Mutating an antibody against a putative ATP-dependent zinc protease domain

The target is a putative ATP-dependent zinc protease domain-containing protein, possibly just one domain of it: MNKKEIVGLVEKIKIIGQKEIETYALFDSGARSTSVDTRLAAKARLGPIIKTTRIKNPSLKSETRRPVVKAKIQILNRTFDTEVNIQDRSHMSFPVIVGRNILRGNFIIDPYKNHKLYKKMKK

The starting antibody has heavy (HC) and light (LC) variable domains, each numbered sequentially: VH: QVQLVQSGAEVKKPGASVKVSCKASGYTFTDAIIHWVRQAPGQGLEWMGWIIPKNGDTNYAQKFQGRVTMTRDTSISTAYMELSRLRSDDTAVYYCARTGDENQYFPAIVMDYWGQGTLVTVSS VL: DIQMTQSPSSLSASVGDRVTITCRASQSISKGLNWYQQKPGKAPKLLIYAADKLQSGVPSRFSGSGSGTDFTLTISSLQPEDFATYYCQQSFILPFTFGQGTKVEIK

Computed backbone of the complex, before any changes:
Amino acid sequence: MNKKEIVGLVEKIKIIGQKEIETYALFDSGARSTSVDTRLAAKARLGPIIKTTRIKNPSLKSETRRPVVKAKIQILNRTFDTEVNIQDRSHMSFPVIVGRNILRGNFIIDPYKNHKLYKKMKK
Amino acid sequence: QVQLVQSGAEVKKPGASVKVSCKASGYTFTDAIIHWVRQAPGQGLEWMGWIIPKNGDTNYAQKFQGRVTMTRDTSISTAYMELSRLRSDDTAVYYCARTGDENQYFPAIVMDYWGQGTLVTVSS
Amino acid sequence: DIQMTQSPSSLSASVGDRVTITCRASQSISKGLNWYQQKPGKAPKLLIYAADKLQSGVPSRFSGSGSGTDFTLTISSLQPEDFATYYCQQSFILPFTFGQGTKVEIK
Repeated sequence: MNKKEIVGLVEKIKIIGQKEIETYALFDSGARSTSVDTRLAAKARLGPIIKTTRIKNPSLKSETRRPVVKAKIQILNRTFDTEVNIQDRSHMSFPVIVGRNILRGNFIIDPYKNHKLYKKMKK
Repeated sequence: QVQLVQSGAEVKKPGASVKVSCKASGYTFTDAIIHWVRQAPGQGLEWMGWIIPKNGDTNYAQKFQGRVTMTRDTSISTAYMELSRLRSDDTAVYYCARTGDENQYFPAIVMDYWGQGTLVTVSS
Repeated sequence: DIQMTQSPSSLSASVGDRVTITCRASQSISKGLNWYQQKPGKAPKLLIYAADKLQSGVPSRFSGSGSGTDFTLTISSLQPEDFATYYCQQSFILPFTFGQGTKVEIK
């Protein structure tokens, strides 16, 4: 496919490890990389751990490192072989963040697409 | 036969540093994660951090950040833990432990083989 | 950090007794829970991983159960060699954390 597809702020995706799961992801152009909640990593049996990645947050002034695994992410019937960092997102509205590593060259975000679902999950 | 053999007991004074070694055998060293766990006398177990020998990446428990350094030498299948600015409450047995390739999948990362432990005593 | 609380802190039991040790996590850890046995002067030994999976070479009298926040280690018929301290450990979210331990004494 040579043209970018349109996604909303939120879309249903599939995470494929040793098992497959369906979930919802926030599409976030402000994120460099793609993050997956630890519980979803467990359900999909993601692994092995290939490295850690440093997460810098100027407001926290502390170093946080997250484990990184390879995963297949299916979005709108396209499958991306990528790396994802694993994070505890139990206290956040969205269990998966799809970042620029997937968005760039592949997707355009339409903030009105899936707007009702986005607002429901944001609560 | 997976085996982790640690360096011998050490006695240190407050303010010094200690470096404990952990030599692995019976598996491909770069395929596993190496953890360090300590146990003060009569106390429970405390996870200090890990190192990924393939690339040297580490993750330290916040309590030890800034005082602990974990390294490895892949040519001799050996991991190292160095703890600096020692205090009397750092007196403990220090264990290395590994997570093998098949045990690096969520939901549980497993410490399946452990070294024999290294007693570090910090006293004036 | 996830706090792991074991119960009881210690217990005494007779050979042949069924022994149950519990472990509670301060937040859900799915099945990211391991159990270790430690005898005096020895390194910990893995018994159960992923809440309910028995490690190779561990006697079948040991079993684990639970998911989420509440977990149980069971010894179906206590043997003399089971006199030890038992630790639960979550390895779901960094930093990994251990319960405080349960000392099992033989009457």

All structures and binding outcomes here are computed predictions, not measurements.

Trial 1. Problem: What follows from mutating Q to K at position 104, in HC CDR3?
Solution: A large predicted loss. HC Q104 rests against P48 in a target loop, whereas the lysine variant has no reliable pose. A neutral amide may suit this spot better than a longer, charged side chain. The starting antibody remains the working design.

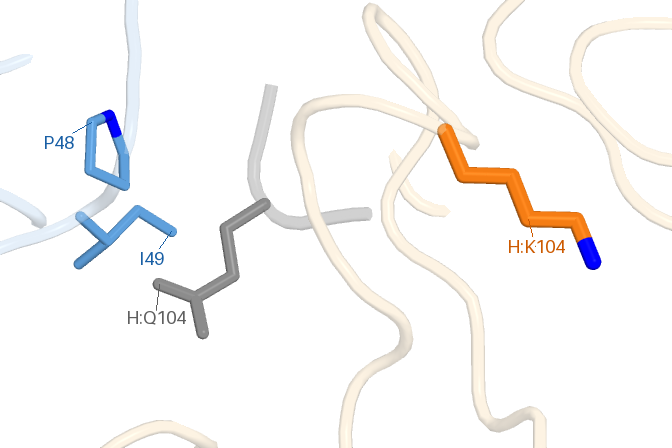
HC Q to K at position 104, overlaid on the earlier pose near target P48 and I49, with the old side chain gray, the new orange and the target blue. In every panel, a dashed line is a polar contact in that particular model; a bond that most other predictions lack is treated as absent in the text.

Trial 2. Problem: What if HC takes I to W at position 52 (CDR2) and F to H at position 106 (CDR3)?
Solution: The predicted loss is large, and the pair is dropped. HC I52 touches target K51, while HC F106 nestles among target T38, A41, A42 and I86 and hydrogen-bonds to L46, backbone to backbone. The variant cannot be placed confidently. Tryptophan may be too bulky, or histidine too polar for this mostly hydrophobic patch.

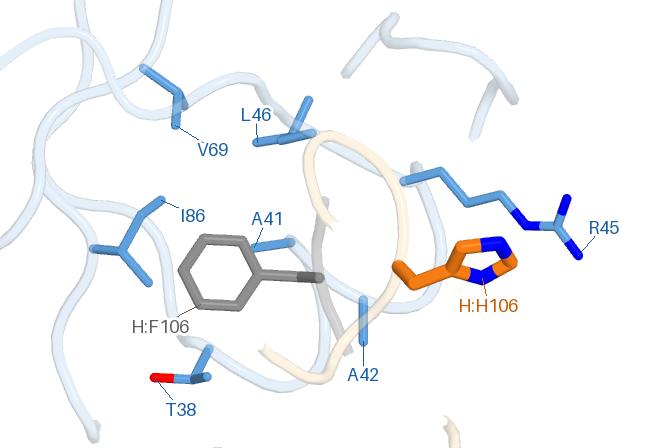
HC F to H at position 106, overlaid on the earlier pose near target T38, A41, A42, L46 and I86.

Trial 3. Problem: How do Q to I at position 104 and Y to Q at position 105 fare together in HC CDR3?
Solution: They bring a large predicted loss and are not kept. HC Q104 meets target P48, and the HC Y105 ring lies across target Q18, L46, G47 and P48. No dependable pose remains. Losing that broad ring is a plausible cause, but position 104 may also contribute.

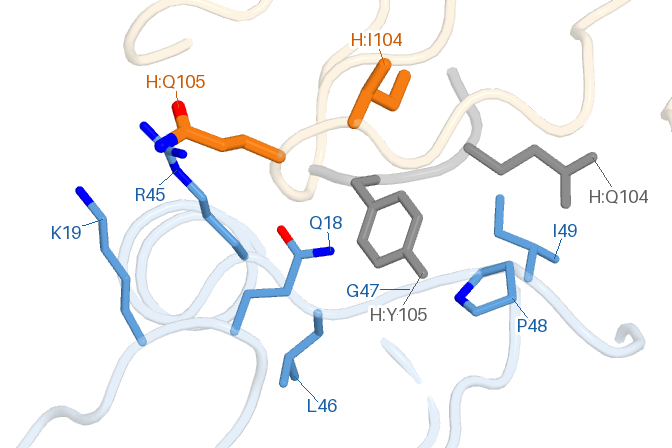
HC Q to I at position 104 and Y to Q at position 105, overlaid on the earlier pose near target Q18 and L46 to I49.

Trial 4. Problem: What comes of W to I at position 50 in HC CDR2, with L to I at position 94 in LC CDR3?
Solution: Another large predicted loss leaves the working design unchanged. HC W50 spans target I49, T52 and P67, and LC L94 also leans on P67. The variant's placement is uncertain. Isoleucine probably cannot cover as much as tryptophan, though both mutations alter residues that meet the same target proline.

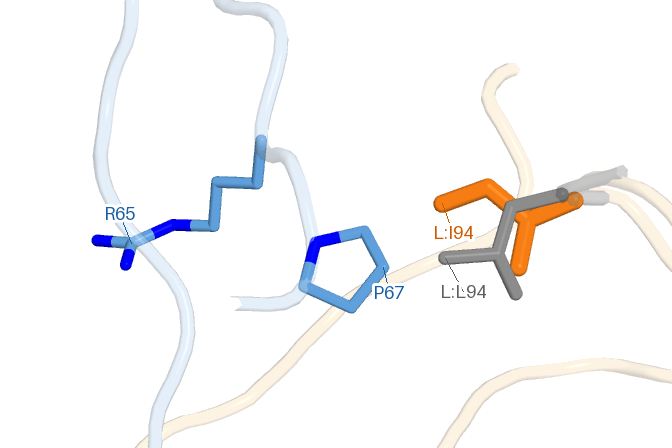
LC L to I at position 94, overlaid on the earlier pose near target R65 and P67.

Trial 5. Problem: What happens with P to F at position 107 in HC CDR3 and F to Y at position 92 in LC CDR3?
Solution: The pair is discarded after a large predicted loss. The antibody adopts a different pose. HC P107 touches A42 on the target helix, and phenylalanine reaches T38 too, but LC position 92 moves from target T38 and R39 to P67. The added bulk may not fit the original arrangement.

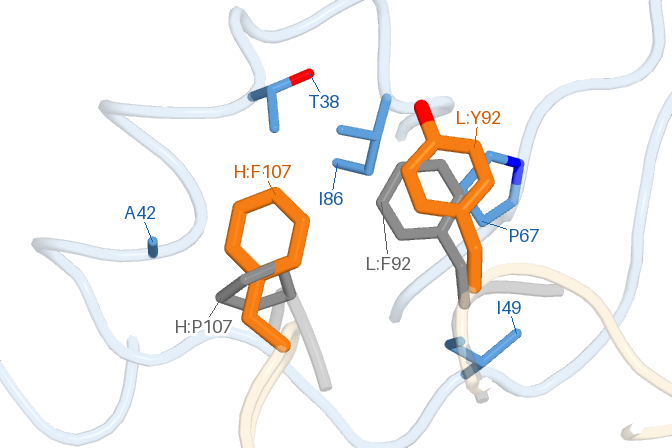
LC F to Y at position 92 and HC P to F at position 107, with the old binder overlaid on the new pose near target T38, A42 and P67.

Trial 6. Problem: What if LC takes S to D at position 30 (CDR1), plus F to L at position 92 and I to L at position 93 (CDR3)?
Solution: A clear predicted gain makes this the working design. LC S30 only grazes target A42, whereas aspartate sits against it and forms a salt bridge with K43. LC L92 keeps target T38 but releases R39, and LC L93 adds T38 to its D88 contact. LC Q27 shifts its hydrogen bond from target D88 to R39, and HC F106 gains target I49 and P67. Charge pairing and a better fit against the helix may both help, but their shares are unknown.

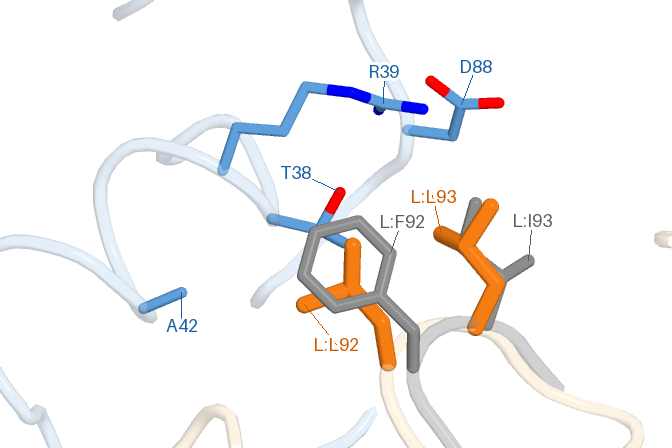
LC F to L at position 92 and I to L at position 93, near target T38, R39, A42 and D88.

Trial 7. Problem: What is the effect of G to I at position 32, in LC CDR1?
Solution: The predicted loss is large, so glycine stays. Neither residue touches the target consistently. HC Y105 gains target R45, but LC L93 leaves target T38, and two hydrogen bonds vanish: LC Q27 to target R39 and HC T58 to target T52. A branched side chain in place of glycine may distort the neighbouring loops.

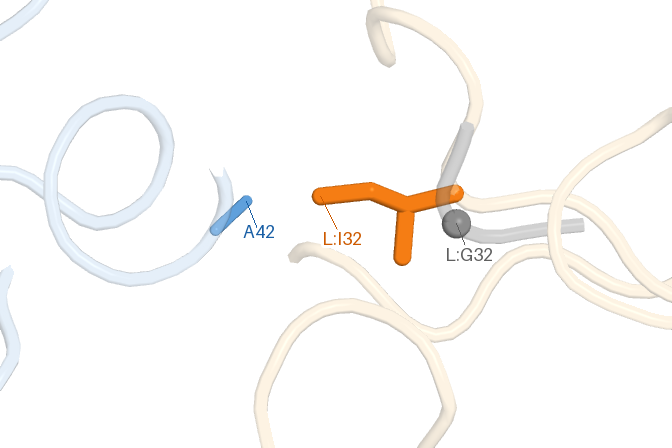
LC G to I at position 32, near target A42.

Trial 8. Problem: How does Y to M at position 105 in HC CDR3 combine with D to Y at position 30 in LC CDR1?
Solution: They give a clear predicted loss and are set aside. Methionine retains target G47 and P48 but gives up Q18 and L46. LC Y30 touches target A42 and K43 without the salt bridge, and HC F106 loses target P67. Reduced loop coverage or the missing charge could be responsible.

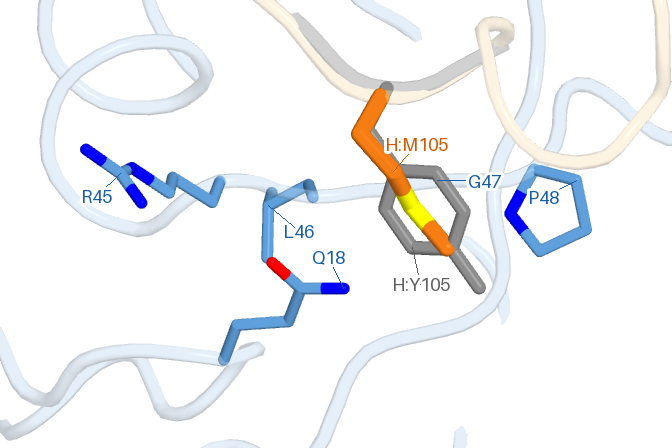
HC Y to M at position 105, near target Q18, L46, G47 and P48.

Trial 9. Problem: What follows when HC takes N to L at position 59 (CDR2) and F to M at position 106 (CDR3)?
Solution: The result is a clear predicted gain, and both enter the working design. HC position 59 trades a hydrogen bond to the target R65 backbone for packing against strand residues T52, R65 and R66. HC M106 keeps target A41, A42 and the L46 backbone bond, but loses I49, P67 and I86. LC L92 picks up target R39, while HC Y105 loses target L46. Leucine may pack well on the nonpolar stems of the arginines, though neither mutation is tested alone.

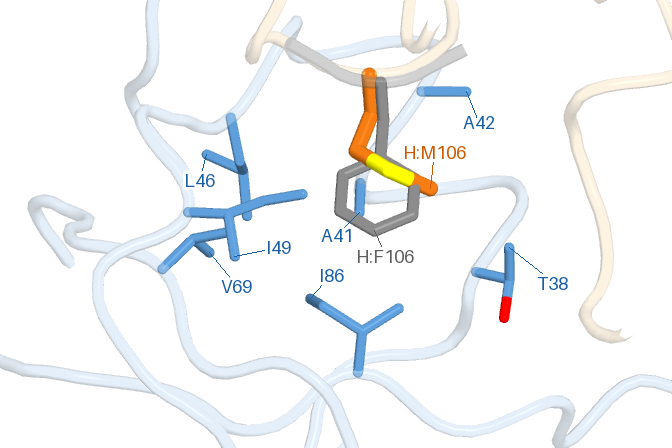
HC F to M at position 106, near target A41, A42, L46, I49 and I86.

Trial 10. Problem: What about I to E at position 33, in HC CDR1?
Solution: A large predicted loss rules it out. Isoleucine packs against target I49, which glutamate hardly reaches. HC W50 loses target P67 and HC Q104 loses target P48, although HC M106 gains target I86. A charge probably sits poorly beside hydrophobic I49.

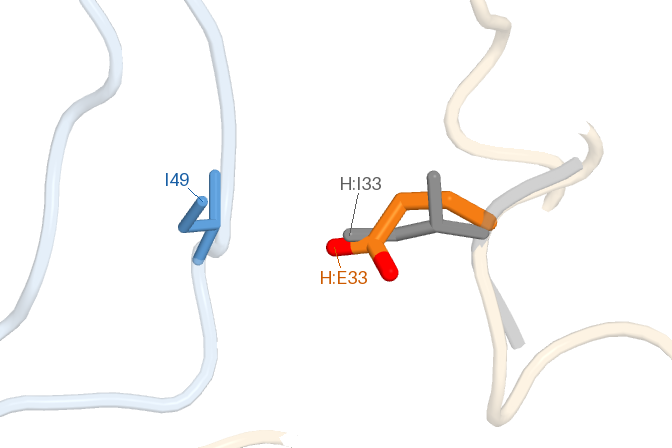
HC I to E at position 33, near target I49.

Trial 11. Problem: How do D to E at position 57 in HC CDR2 and L to F at position 92 in LC CDR3 perform?
Solution: The predicted loss is large, and neither is retained. Glutamate keeps target K51 and the hydrogen bond to the T52 backbone, but no longer packs against T52. LC F92 touches target T38 and R39 as leucine does, while LC Q27 loses its bond to R39. Either larger side chain may strain the fit, but these modest changes hardly explain so large a drop.

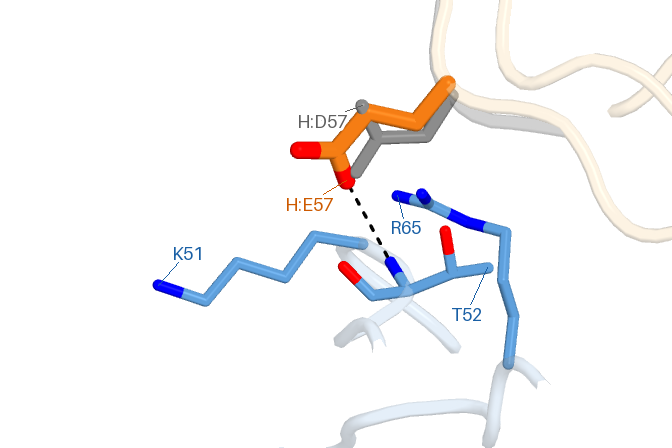
HC D to E at position 57, near target K51, T52 and R65.

Trial 12. Problem: What does P to N at position 107 do in HC CDR3?
Solution: It yields a clear predicted gain and joins the working design. Asparagine keeps target A42 and adds R45. HC Y105 regains target L46, and HC M106 gains target L46 and I49. Replacing rigid proline with a small polar residue may let the loop settle closer.

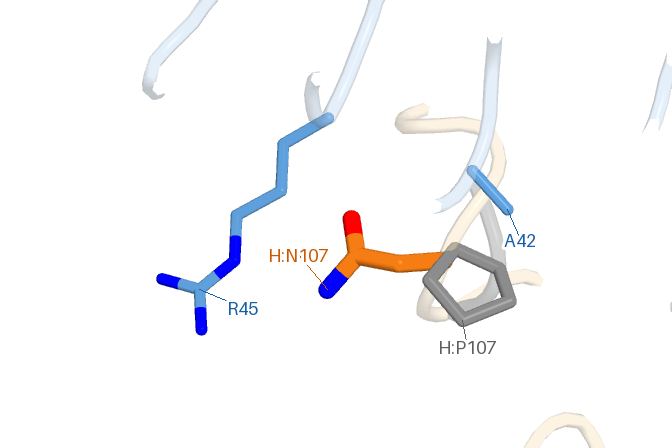
HC P to N at position 107, near target A42 and R45.

Trial 13. Problem: What happens with L to V at position 93, in LC CDR3?
Solution: Predicted binding is essentially unchanged, and leucine stays. The shorter valine keeps target D88 but loses T38, while the LC L92 backbone gains a hydrogen bond to T38. The two effects may cancel.

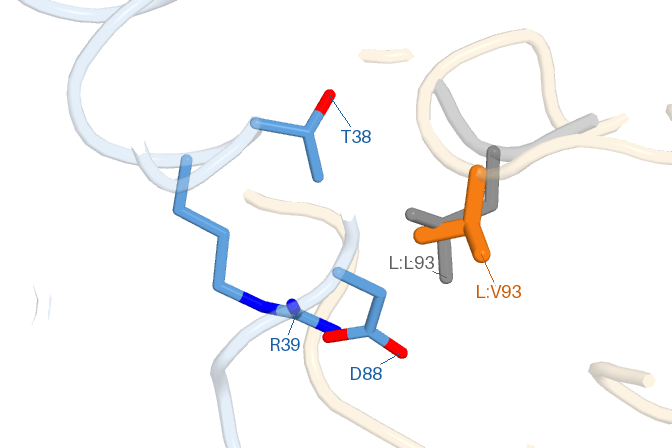
LC L to V at position 93, near target T38, R39 and D88.

Trial 14. Problem: And with L to I at position 93 in the same LC loop?
Solution: A clear predicted loss keeps leucine in place. Both residues touch target T38 and D88, so the contacts do not explain the difference. Branching near the backbone cannot be the whole reason, because valine shares it and is tolerated.

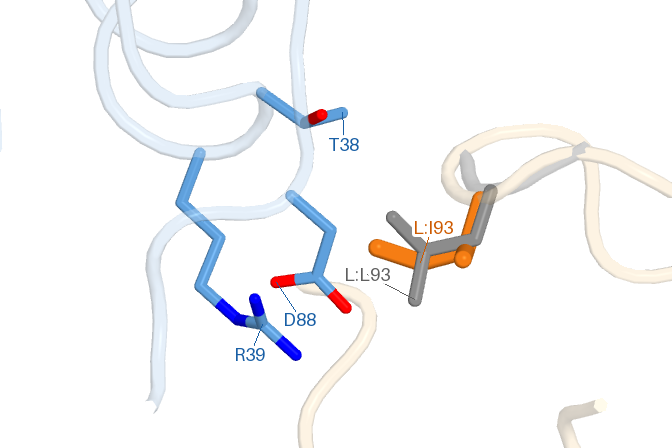
LC L to I at position 93, near target T38, R39 and D88.

The best design is that of trial 12, a large predicted gain over the start with a confidently modelled interface. It carries HC L59, M106 and N107 and LC D30, L92 and L93: VH: QVQLVQSGAEVKKPGASVKVSCKASGYTFTDAIIHWVRQAPGQGLEWMGWIIPKNGDTLYAQKFQGRVTMTRDTSISTAYMELSRLRSDDTAVYYCARTGDENQYMNAIVMDYWGQGTLVTVSS VL: DIQMTQSPSSLSASVGDRVTITCRASQSIDKGLNWYQQKPGKAPKLLIYAADKLQSGVPSRFSGSGSGTDFTLTISSLQPEDFATYYCQQSLLLPFTFGQGTKVEIK

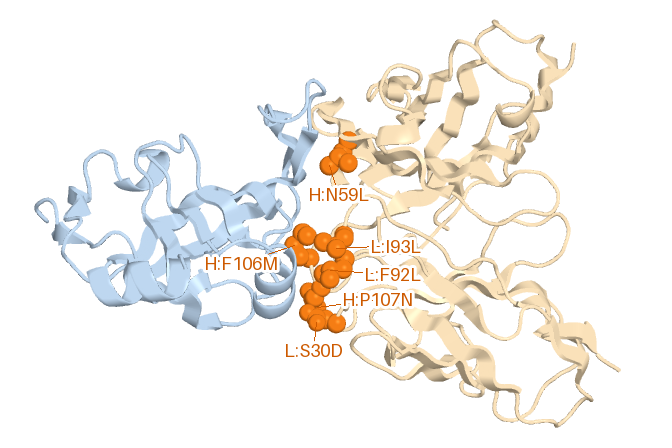
The final complex, with the target pale blue, the antibody pale orange and the mutated side chains as orange spheres.

The predictions favor hydrophobic cover around target I49 and P67, supplied by HC I33, W50 and I109 and LC L94. Along the target loop from R45 to I49, they favor neutral HC Q104, aromatic Y105, flexible hydrophobic M106 and small polar N107. The target strands take backbone hydrogen bonds from HC N55 and D57 and nonpolar packing from HC L59. Near target T38 and R39, the preference is for leucine at LC position 92, leucine or valine at 93, and a hydrogen bond from LC Q27. LC D30 offers a charge partner for target K43, although that salt bridge is not among the final contacts. Mutations to avoid, on these predictions, are glutamate at HC 33, lysine at HC 104 and isoleucine at LC 32 or 93. Removing the rings at HC 50 or 105, or adding bulk at HC 52, 57 or 107 or LC 92, also looks unfavorable, though each is tested only alongside another mutation.